The surface this binder covers on arsenate-mycothiol transferase ArsC1, a bacterial enzyme, is a mixed one. Greasy side chains sit in a shallow patch formed by loops and a helix, an exposed phenylalanine stands to one side, and beyond it lies a cluster of acidic residues. The binder is a minibinder of 86 residues, and it lays two long helices across this patch. Everything here is computed: both the structures and the verdicts on binding come from predicted models of the complex, not from experiments.

Target sequence: MKILFLCTGNSCRSILSEVLFNNRAPAGWKAFSAGSKPSGIVHPFTLKTLENLGLSTEGLFSKHIDDCEQYQPDVVITVCDQAAQEACPLYLGAAIKAHWGLSDPSHLNLPEIEKLQEFQKTIDHINRRLDVLFSLDVKQLPRAELIAEINKISNIG

Starting binder sequence: MSEEERERIKREIERIQKKTQRIMREMERIRKRFKREMKRLMEKGLGEDSPEFKRLRKKHKRVMKEFRKERERLQREMQRLMKLLL

Here is the predicted structure of the unmutated complex.
């Protein structure tokens, strides 16, 4: 199963979602991330937080959603409210769509320690949702039930 | 690391970021141009199966691939420099 995480800037929340997914994903599962108006930079605190967790930051790029056409994702998950209101490209027409909103941990001008704590809260939130996603028996669920289960995950806070 | 070295690294990051933004703006112009050219072919009845449409799509993929490679090279260098500040 291939998942595309979307956020407008593709610098923080969608990058975190991609990396945390790929760190825990079952064999044959893969995540990517993109944005409709990519910032062109992965946020420094995104990089620092991931490295503090011992996770690789190699190959992480802020990129446009159209750059992901070659991956042909099966599921598209928006993680910021702005991205949820944007039109999807045609190549994603058949993909399952869901919205797993996340608070922006980079929003406030906080001292470094407090900002890293906000990033950890976002990571914990993503991981709670991934726990449920990876528990789904995708091969045995009919598509309509799979869509419903993926969308219910948004309710996990 | 000295404050002078830290400031030099920050300036280099800013330089690379500006260059990355310029590349990304050019990629957006190319996307818009491709969409217009594709629409024009479709209006002439030259759909996705036509040789003209296929050549256009292939050319667009080749051009975008080169820009993506350069953007990714710049982002890797920027990440390398950011790690020095962490």
């Amino acid at each position: 199963m291939k998942i595309l995480f979307l956020c407008t800037g593709n610098s923080c929340r969608s990058i975190l979602s991609e990396v945390l997914f790929n760190n825990r994903a079952p064999a044959g599962w893969k995540a990517f991330s993109a944005g409709s108006k990519p910032s062109g930079i992965v946020h420094p605190f995104t990089l620092k937080t991931l490295e503090n967790l011992g996770l690789s930051t190699e190959g992480l790029f802020s990129k446009h959603i159209d750059d992901c056409e070659q991956y042909q994702p099966d599921v598209v998950i928006t993680v910021c409210d702005q991205a949820a209101q944007e039109a999807c490209p045609l190549y994603l027409g058949a993909a399952i769509k869901a919205h797993w909103g996340l608070s922006d941990p980079s929003h406030l001008n906080l001292p470094e320690i407090e900002k890293l704590q906000e990033f950890q809260k976002t990571i914990d939130h993503i991981n709670r949702r991934l726990d449920v996603l990876f528990s789904l028996d995708v091969k045995q669920l009919p598509r309509a039930e799979l869509i419903a289960e993926i969308n219910k995950i948004s309710n996990i806070g | 690391m000295s404050e002078e070295e830290r400031e030099r690294i920050k300036r280099e990051i800013e330089r690379i970021q500006k260059k990355t933004q310029r590349i990304m703006r050019e990629m957006e112009r190319i996307r818009k141009r491709f969409k217009r050219e594709m629409k024009r072919l479709m209006e002439k009845g030259l759909g996705e199966d036509s040789p003209e449409f296929k050549r256009l799509r292939k050319k667009h993929k080749r051009v975008m691939k080169e820009f993506r490679k350069e953007r990714e090279r710049l982002q890797r260098e920027m990440q390398r420099l950011m790690k020095l500040l962490l």

In the starting model, helix 2 of the binder does much of the work. Its Met78 and Met82 lie against the target's Ile41, with Met82 also touching Pro44. Gln79 reaches Leu47 and hydrogen-bonds to the backbone of Leu60, while Glu72, Gln75 and Arg76 surround Phe61. Helix 1 adds Met24 against Pro38 and Gly40, and Gln21 hydrogen-bonded to the backbone of Ser39. Charged pairs frame the patch: binder Arg31 and Arg71 with target Asp67, Arg31 also with Asp66, and binder Lys83 with target Glu51. This is the first working design.

Is the Glu28Gln/Arg71Met/Leu86Ala candidate predicted to be the better binder here?

Result: No, it is predicted to be far worse, and the working design stays. Arg71, on helix 2, had lain along target Lys63 and formed a salt bridge with Asp67; methionine has no charge to offer that aspartate. Leu86, near the binder's end, had rested on Lys48, and alanine is much smaller. Glu28 had only a marginal contact with His64. The new model is too uncertain to show what replaces these contacts, and the three substitutions can't be separated.

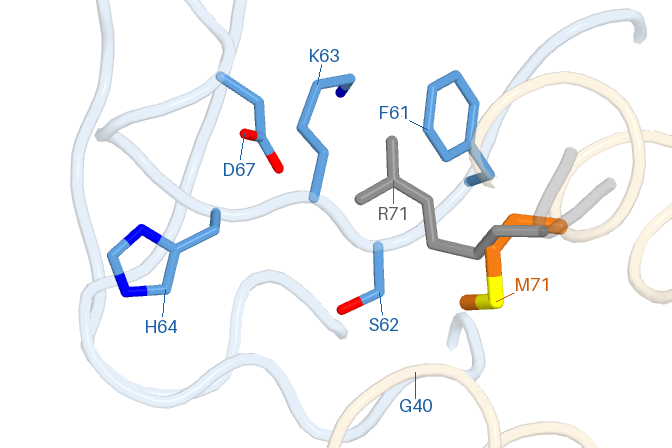
Close-up of Arg71Met with target residues Phe61, Lys63, His64 and Asp67 among those drawn; the old side chain is gray, the new one orange and the target's residues blue. The close-ups each come from a single predicted structure, whose polar contacts are dashed; some don't hold up in repeat predictions, and the text doesn't count them.

Is Glu28Lys an upgrade over the working design for binding?

Result: No, it's a steep downgrade by prediction, and the substitution is dropped. Glu28 sits on helix 1, at the edge of the interface, with little more than a glancing contact to target His64. Lysine reverses its charge, and the target's own Lys63 is next to that histidine, so repulsion is a plausible cause. No reliable placement of the new side chain exists to confirm it.

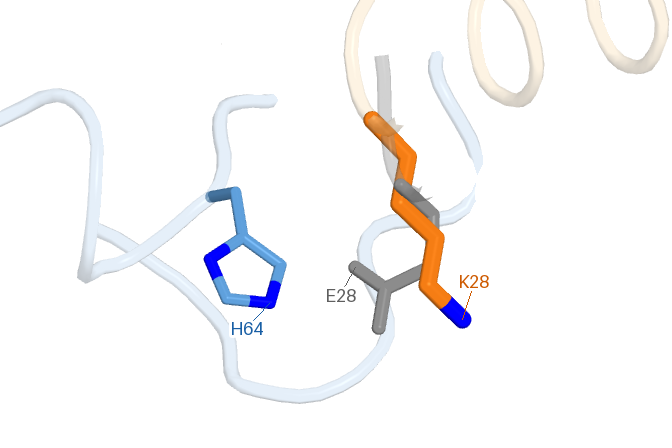
Close-up of Glu28Lys beside target His64.

True or false: Gln21Phe/Gln79Glu would boost the binder's affinity for the target.

Result: False; predicted affinity goes down, and by a lot. The working design is unchanged. Both glutamines had hydrogen-bonded to target backbone, Gln21 to Ser39 and Gln79 to Leu60, and Gln79 also touched Leu47. Phenylalanine can't make such a side-chain hydrogen bond, and glutamate brings a negative charge next to a greasy leucine. Either change could be to blame, since they were tried together and the model gives no dependable view of the result.

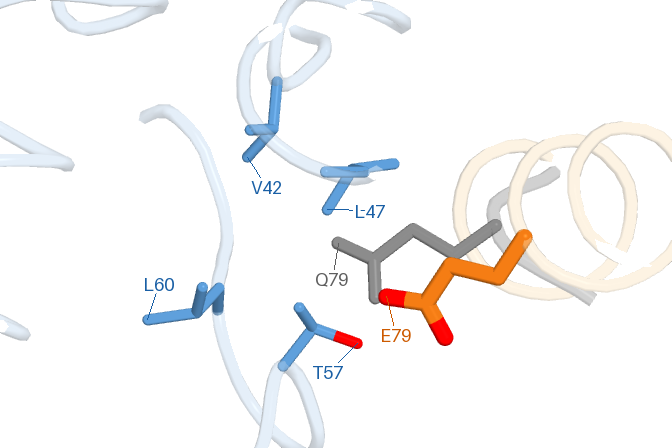
Close-up of Gln79Glu with target residues Val42, Leu47, Thr57 and Leu60.

Could Gln75Phe cost the binder some of its grip on the target?

Result: Yes, the grip is predicted to loosen greatly, so glutamine stays. Gln75 lies on helix 2, where it touches target Phe61 and hydrogen-bonds to the backbone of Ser62. Phenylalanine might seem a natural partner for Phe61, but it gives up that hydrogen bond and is bulkier, which probably outweighs any aromatic gain. The predicted interface is no longer clear enough to trace further.

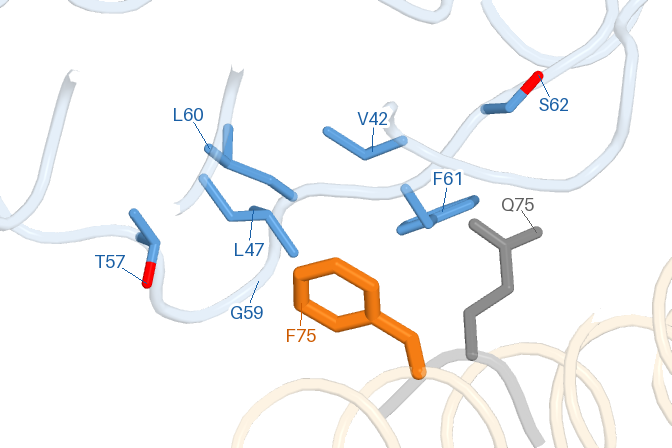
Close-up of Gln75Phe with target residues Leu60, Phe61 and Ser62 among those drawn.

Tell me whether Met82Phe affects how the binder binds the target.

Result: It seems to: binding is predicted to improve, and Phe82 joins the working design. Residue 82 is near the end of helix 2, and both side chains rest on target Ile41 and Pro44. The larger aromatic ring probably fills this greasy spot better than methionine did. Elsewhere, binder Met24 now also touches Ser39, and Gln75 touches Ser62.

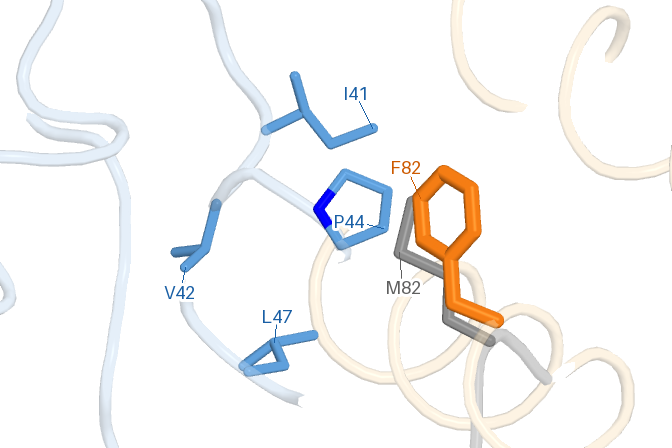
Close-up of Met82Phe with target residues Ile41, Val42, Pro44 and Leu47.

Is the Arg31Gln/Arg76Tyr/Phe82Asn candidate predicted to be the better binder here?

Result: No, it is predicted to be far worse, and none of the three is kept. Phe82 had been in contact with Ile41 and Pro44, where a small polar asparagine is a poor match for greasy neighbors. Arg31 had lain against target His64, and Arg76 against Phe61. The replacements have no trustworthy positions in the model, so the loss can't be assigned to any one of them.

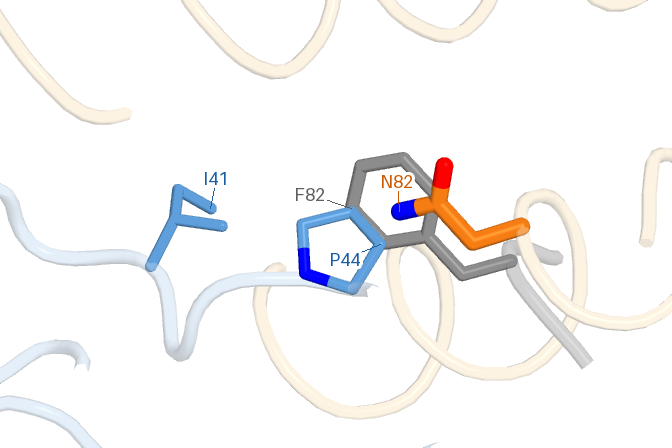
Close-up of Phe82Asn with target residues Ile41 and Pro44.

Is Gln21Arg/Glu72Gln/Lys83Arg an upgrade over the working design for binding?

Result: No, it's a large downgrade in the predictions, and the working design stands. The binder shifts on the target. Arg21 finds no lasting contact, where Gln21 had bonded to the backbone of Ser39. Gln72 hardly meets Phe61. Arg83 keeps the salt bridge with Glu51 but loses the hydrogen bond to Thr57. New charged contacts, such as binder Lys35 with target Asp66, don't make up for this. The trio leaves open which substitution matters most.

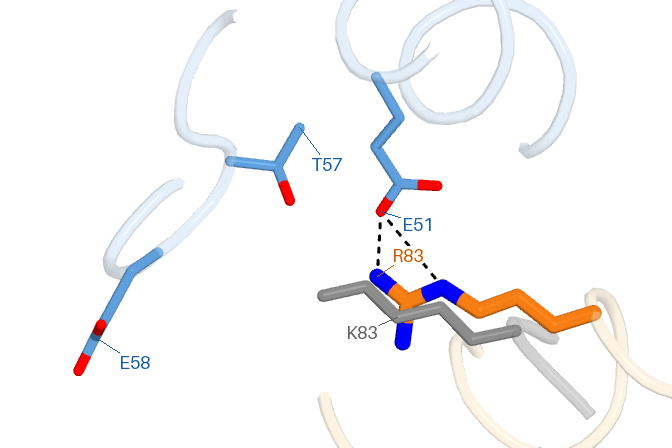
Close-up of Lys83Arg with target residues Glu51, Thr57 and Glu58.

True or false: Glu4Ala/Gln79Ile would boost the binder's affinity for the target.

Result: True, predicted affinity goes up, and both substitutions are carried forward. Residue 79, in the middle of the helix 2 contact, gives up its hydrogen bond to the backbone of Leu60. In return, isoleucine touches Val42 as well as Leu47, which suggests that greasy contact is worth more here. Residue 4 touches nothing on the target before or after, so position 79 is the likelier source of the gain, though the pair was not split.

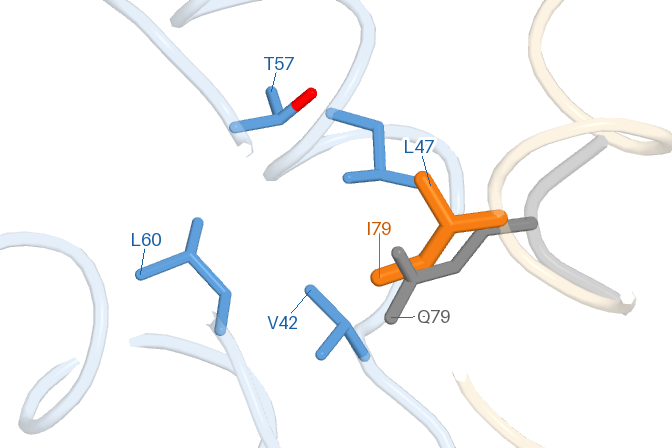
Close-up of Gln79Ile with target residues Val42, Leu47, Thr57 and Leu60.

Could Glu72Gln, on its own, cost the binder some of its grip on the target?

Result: Yes, the predicted grip loosens badly, and Glu72 is retained. Gln72 still touches target Phe61, so the direct contact doesn't explain the fall. What disappears is nearby: binder Arg76 leaves Phe61, and Ile79 leaves Val42. Glutamine is about the same size as glutamate but uncharged, so the negative charge may help steady the binder's neighboring arginines.

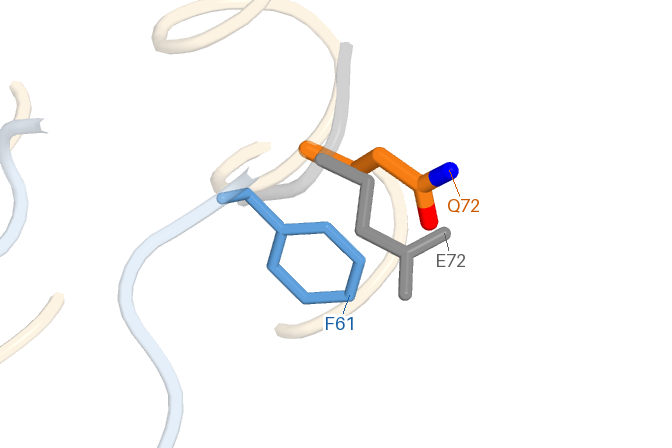
Close-up of Glu72Gln beside target Phe61.

Tell me whether Ile79Leu affects how the binder binds the target.

Result: It seems to: binding is predicted to weaken sharply, and isoleucine stays. Leu79 still meets Leu47 but swaps Val42 for Thr57. Binder Lys83 also loses its packing against Glu51, while gaining a salt bridge with Glu58. The two side chains are equally greasy and differ only in where they branch, so shape is the likely issue, though such a large drop is more than these contacts readily explain.

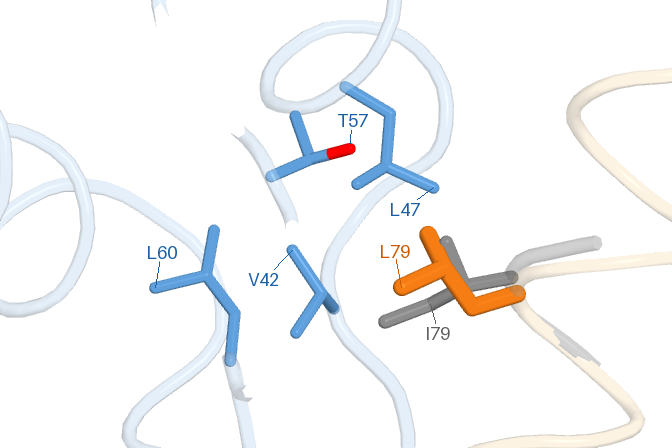
Close-up of Ile79Leu with target residues Val42, Leu47, Thr57 and Leu60.

Is the Gln21Glu/Met24Lys candidate predicted to be the better binder here?

Result: No, it is predicted to be far worse, so both helix 1 residues revert. Met24 had nestled against target Pro38 and Gly40, where lysine puts a charge in place of a greasy side chain. Gln21 had held the backbone of Ser39, and glutamate adds a charge there too. With no confident view of the new contacts, the blame can't be divided between them.

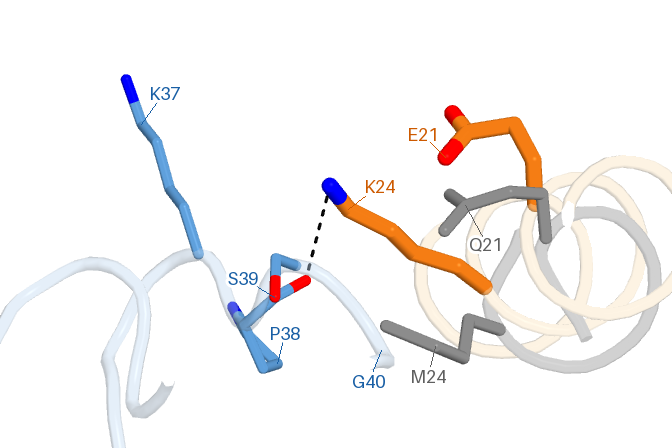
Close-up of Met24Lys and Gln21Glu with target residues Lys37, Pro38, Ser39 and Gly40.

Is Lys54Gln an upgrade over the working design for binding?

Result: No, it's a sideways move by prediction, and the working design keeps its lysine. Residue 54 is on helix 2 but away from the target, and neither side chain makes a lasting contact. Removing a positive charge there appears to matter little.

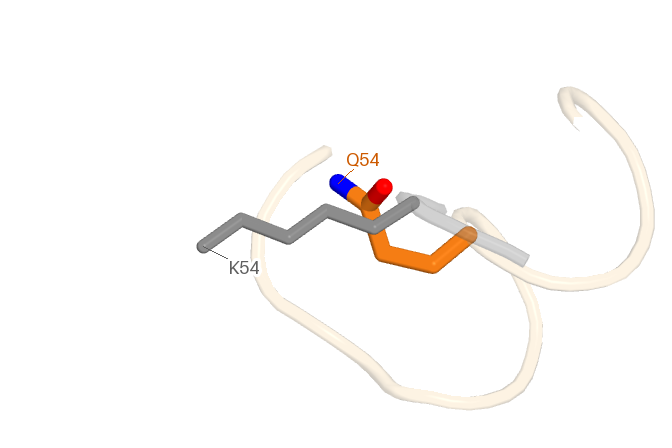
Close-up of Lys54Gln, with no target residue close enough to be drawn.

True or false: Arg57His/Arg68Ile/Leu86Met would boost the binder's affinity for the target.

Result: True, predicted affinity rises, and all three substitutions enter the working design. His57 gains a hydrogen bond to target Glu69, where Arg57 had touched nothing. Ile68 still lies against Asp67 but gives up a salt bridge. Met86 stays on Lys48 and trades Leu47 for Glu51, while binder Lys83 now also touches Thr57. The new bond from His57 is an attractive explanation, but the three were never tried apart.

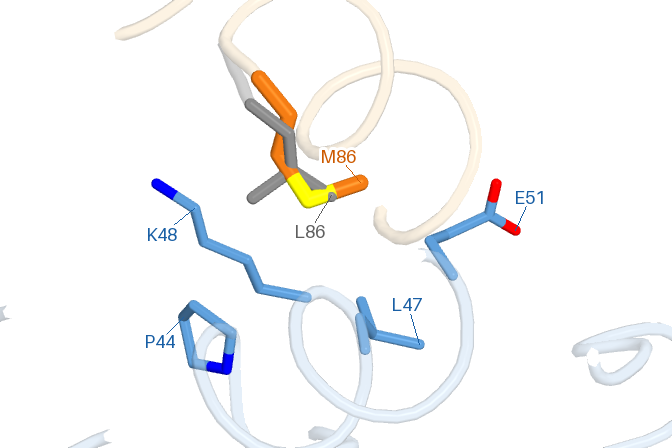
Close-up of Leu86Met with target residues Pro44, Leu47, Lys48 and Glu51.

Could Glu26Lys/Glu72Gln cost the binder some of its grip on the target?

Result: Yes, the grip is predicted to loosen, and neither substitution is kept. Residue 26 has no target contact in either form. Gln72 remains on Phe61, but binder Arg71 turns away from Lys63 and loses its salt bridge with Asp67, touching Phe61 and the backbone of Ser62 instead. Gln75 also leaves Gly40. The lost salt bridge probably hurts, though this pair alone can't say which substitution causes it.

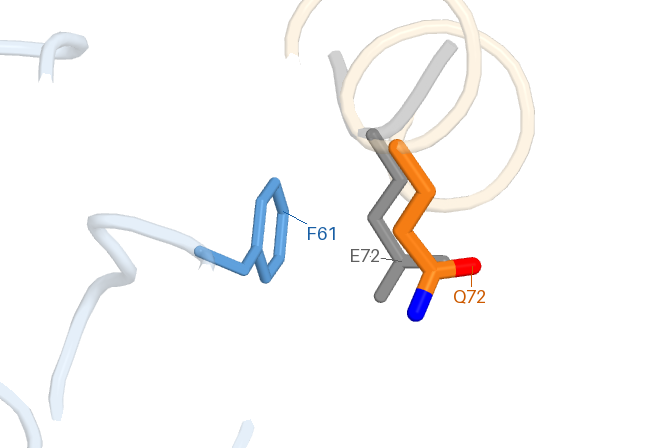
Close-up of Glu72Gln, from the paired candidate, beside target Phe61.

Tell me whether Glu72Gln alone affects how the binder binds the current target surface.

Result: It seems to: binding is predicted to weaken, and glutamate stays. The contact changes match those of the previous pair, including the loss of Arg71's salt bridge with Asp67. So Glu72Gln is enough to bring them about without Lys26. Again, the missing negative charge may leave the binder's arginines less well placed.

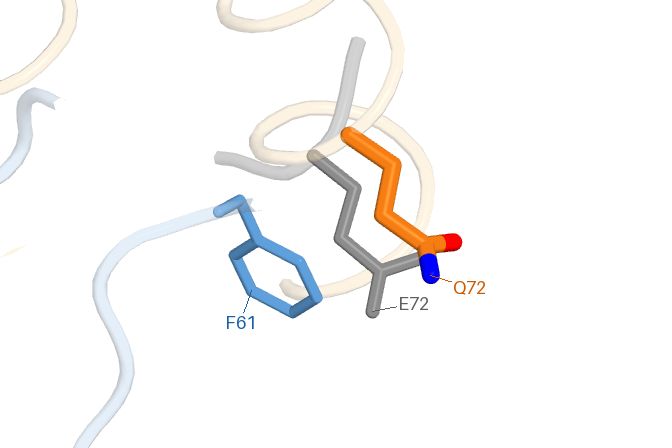
Close-up of Glu72Gln, as a single substitution, beside target Phe61.

Is the Met24His candidate predicted to be the better binder here?

Result: No, it is predicted to be far worse, and Met24 remains. Locally, His24 looks well placed: it touches Pro38, Ser39 and Gly40 and hydrogen-bonds to the backbone of Pro38. Yet binder Gln21 loses its bond to the backbone of Ser39, Arg31 leaves Asp66 and Ile79 leaves Val42. The more polar ring probably suits this spot less well than methionine, and its new bond doesn't compensate.

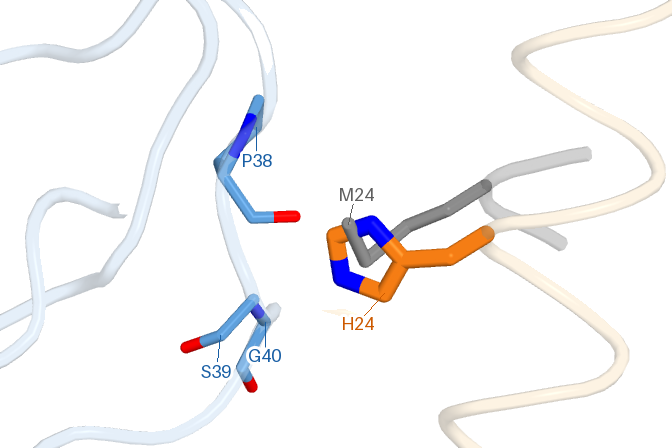
Close-up of Met24His with target residues Pro38, Ser39 and Gly40.

Is Met27Ala an upgrade over the working design for binding?

Result: No, it's a downgrade in the predictions, and methionine is kept. Met27, on helix 1, has only a slight contact with target Asp67, and alanine has none. The larger changes are on helix 2, where Arg71 loses its salt bridge with Asp67 and its contact with Lys63, and Gln75 leaves Gly40. Cutting back a bulky side chain may let the neighboring helix settle differently.

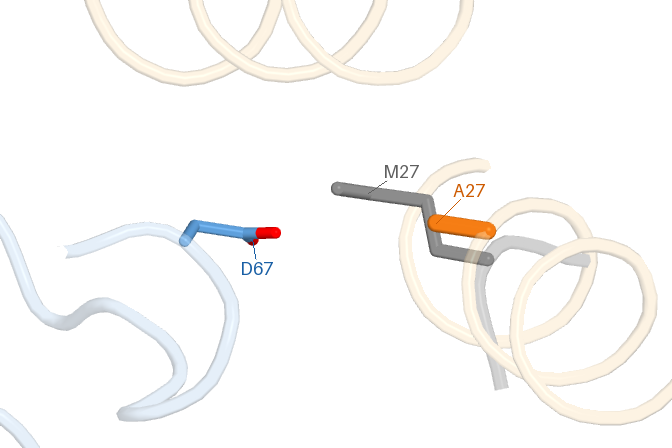
Close-up of Met27Ala beside target Asp67.

The best design overall is therefore the one that carries Glu4Ala, Arg57His, Arg68Ile, Gln79Ile, Met82Phe and Leu86Met. It is predicted to be far better than the start.

Final binder sequence: MSEAERERIKREIERIQKKTQRIMREMERIRKRFKREMKRLMEKGLGEDSPEFKRLHKKHKRVMKEFIKERERLQREMIRLFKLLM

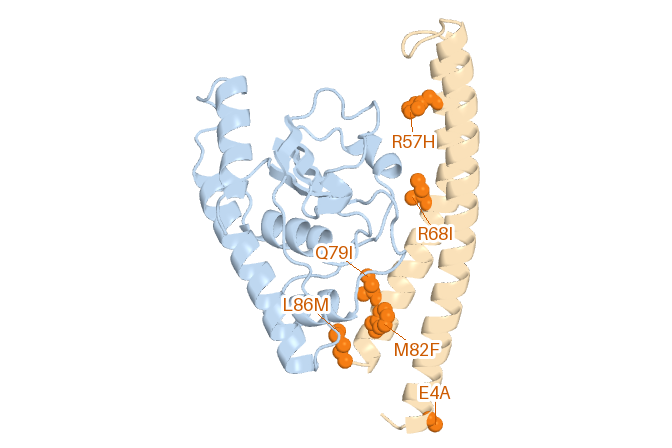
The whole final complex, with the target in pale blue, the binder in pale orange and the side chains that differ from the start as orange spheres.

What does this target want from a binder? The predictions favor a greasy center on helix 2. Position 82 does best with phenylalanine against Ile41 and Pro44, and position 79 with isoleucine against Val42 and Leu47; even leucine is predicted to be much poorer at 79. On helix 1, position 24 favors methionine beside Pro38 and Gly40. Histidine alone is predicted to do badly there, and lysine fared no better in a pair.

Around that center, the predictions favor polar side chains that reach the target's backbone. Gln75, at Ser62, should not become phenylalanine. Gln21, at Ser39, is also worth keeping, though its replacements were only tried in combinations. Toward the acidic residues, Arg31 and Arg71 suit Asp66 and Asp67, and Lys83 suits Glu51, again with the caution that their replacements came in groups. His57 opposite Glu69 is promising but not isolated.

Some residues matter beyond their own contacts. Glu72 should keep its charge, Met27 its bulk, and Glu28 should not become lysine. Position 54, which faces away from the target, seems free to vary between lysine and glutamine.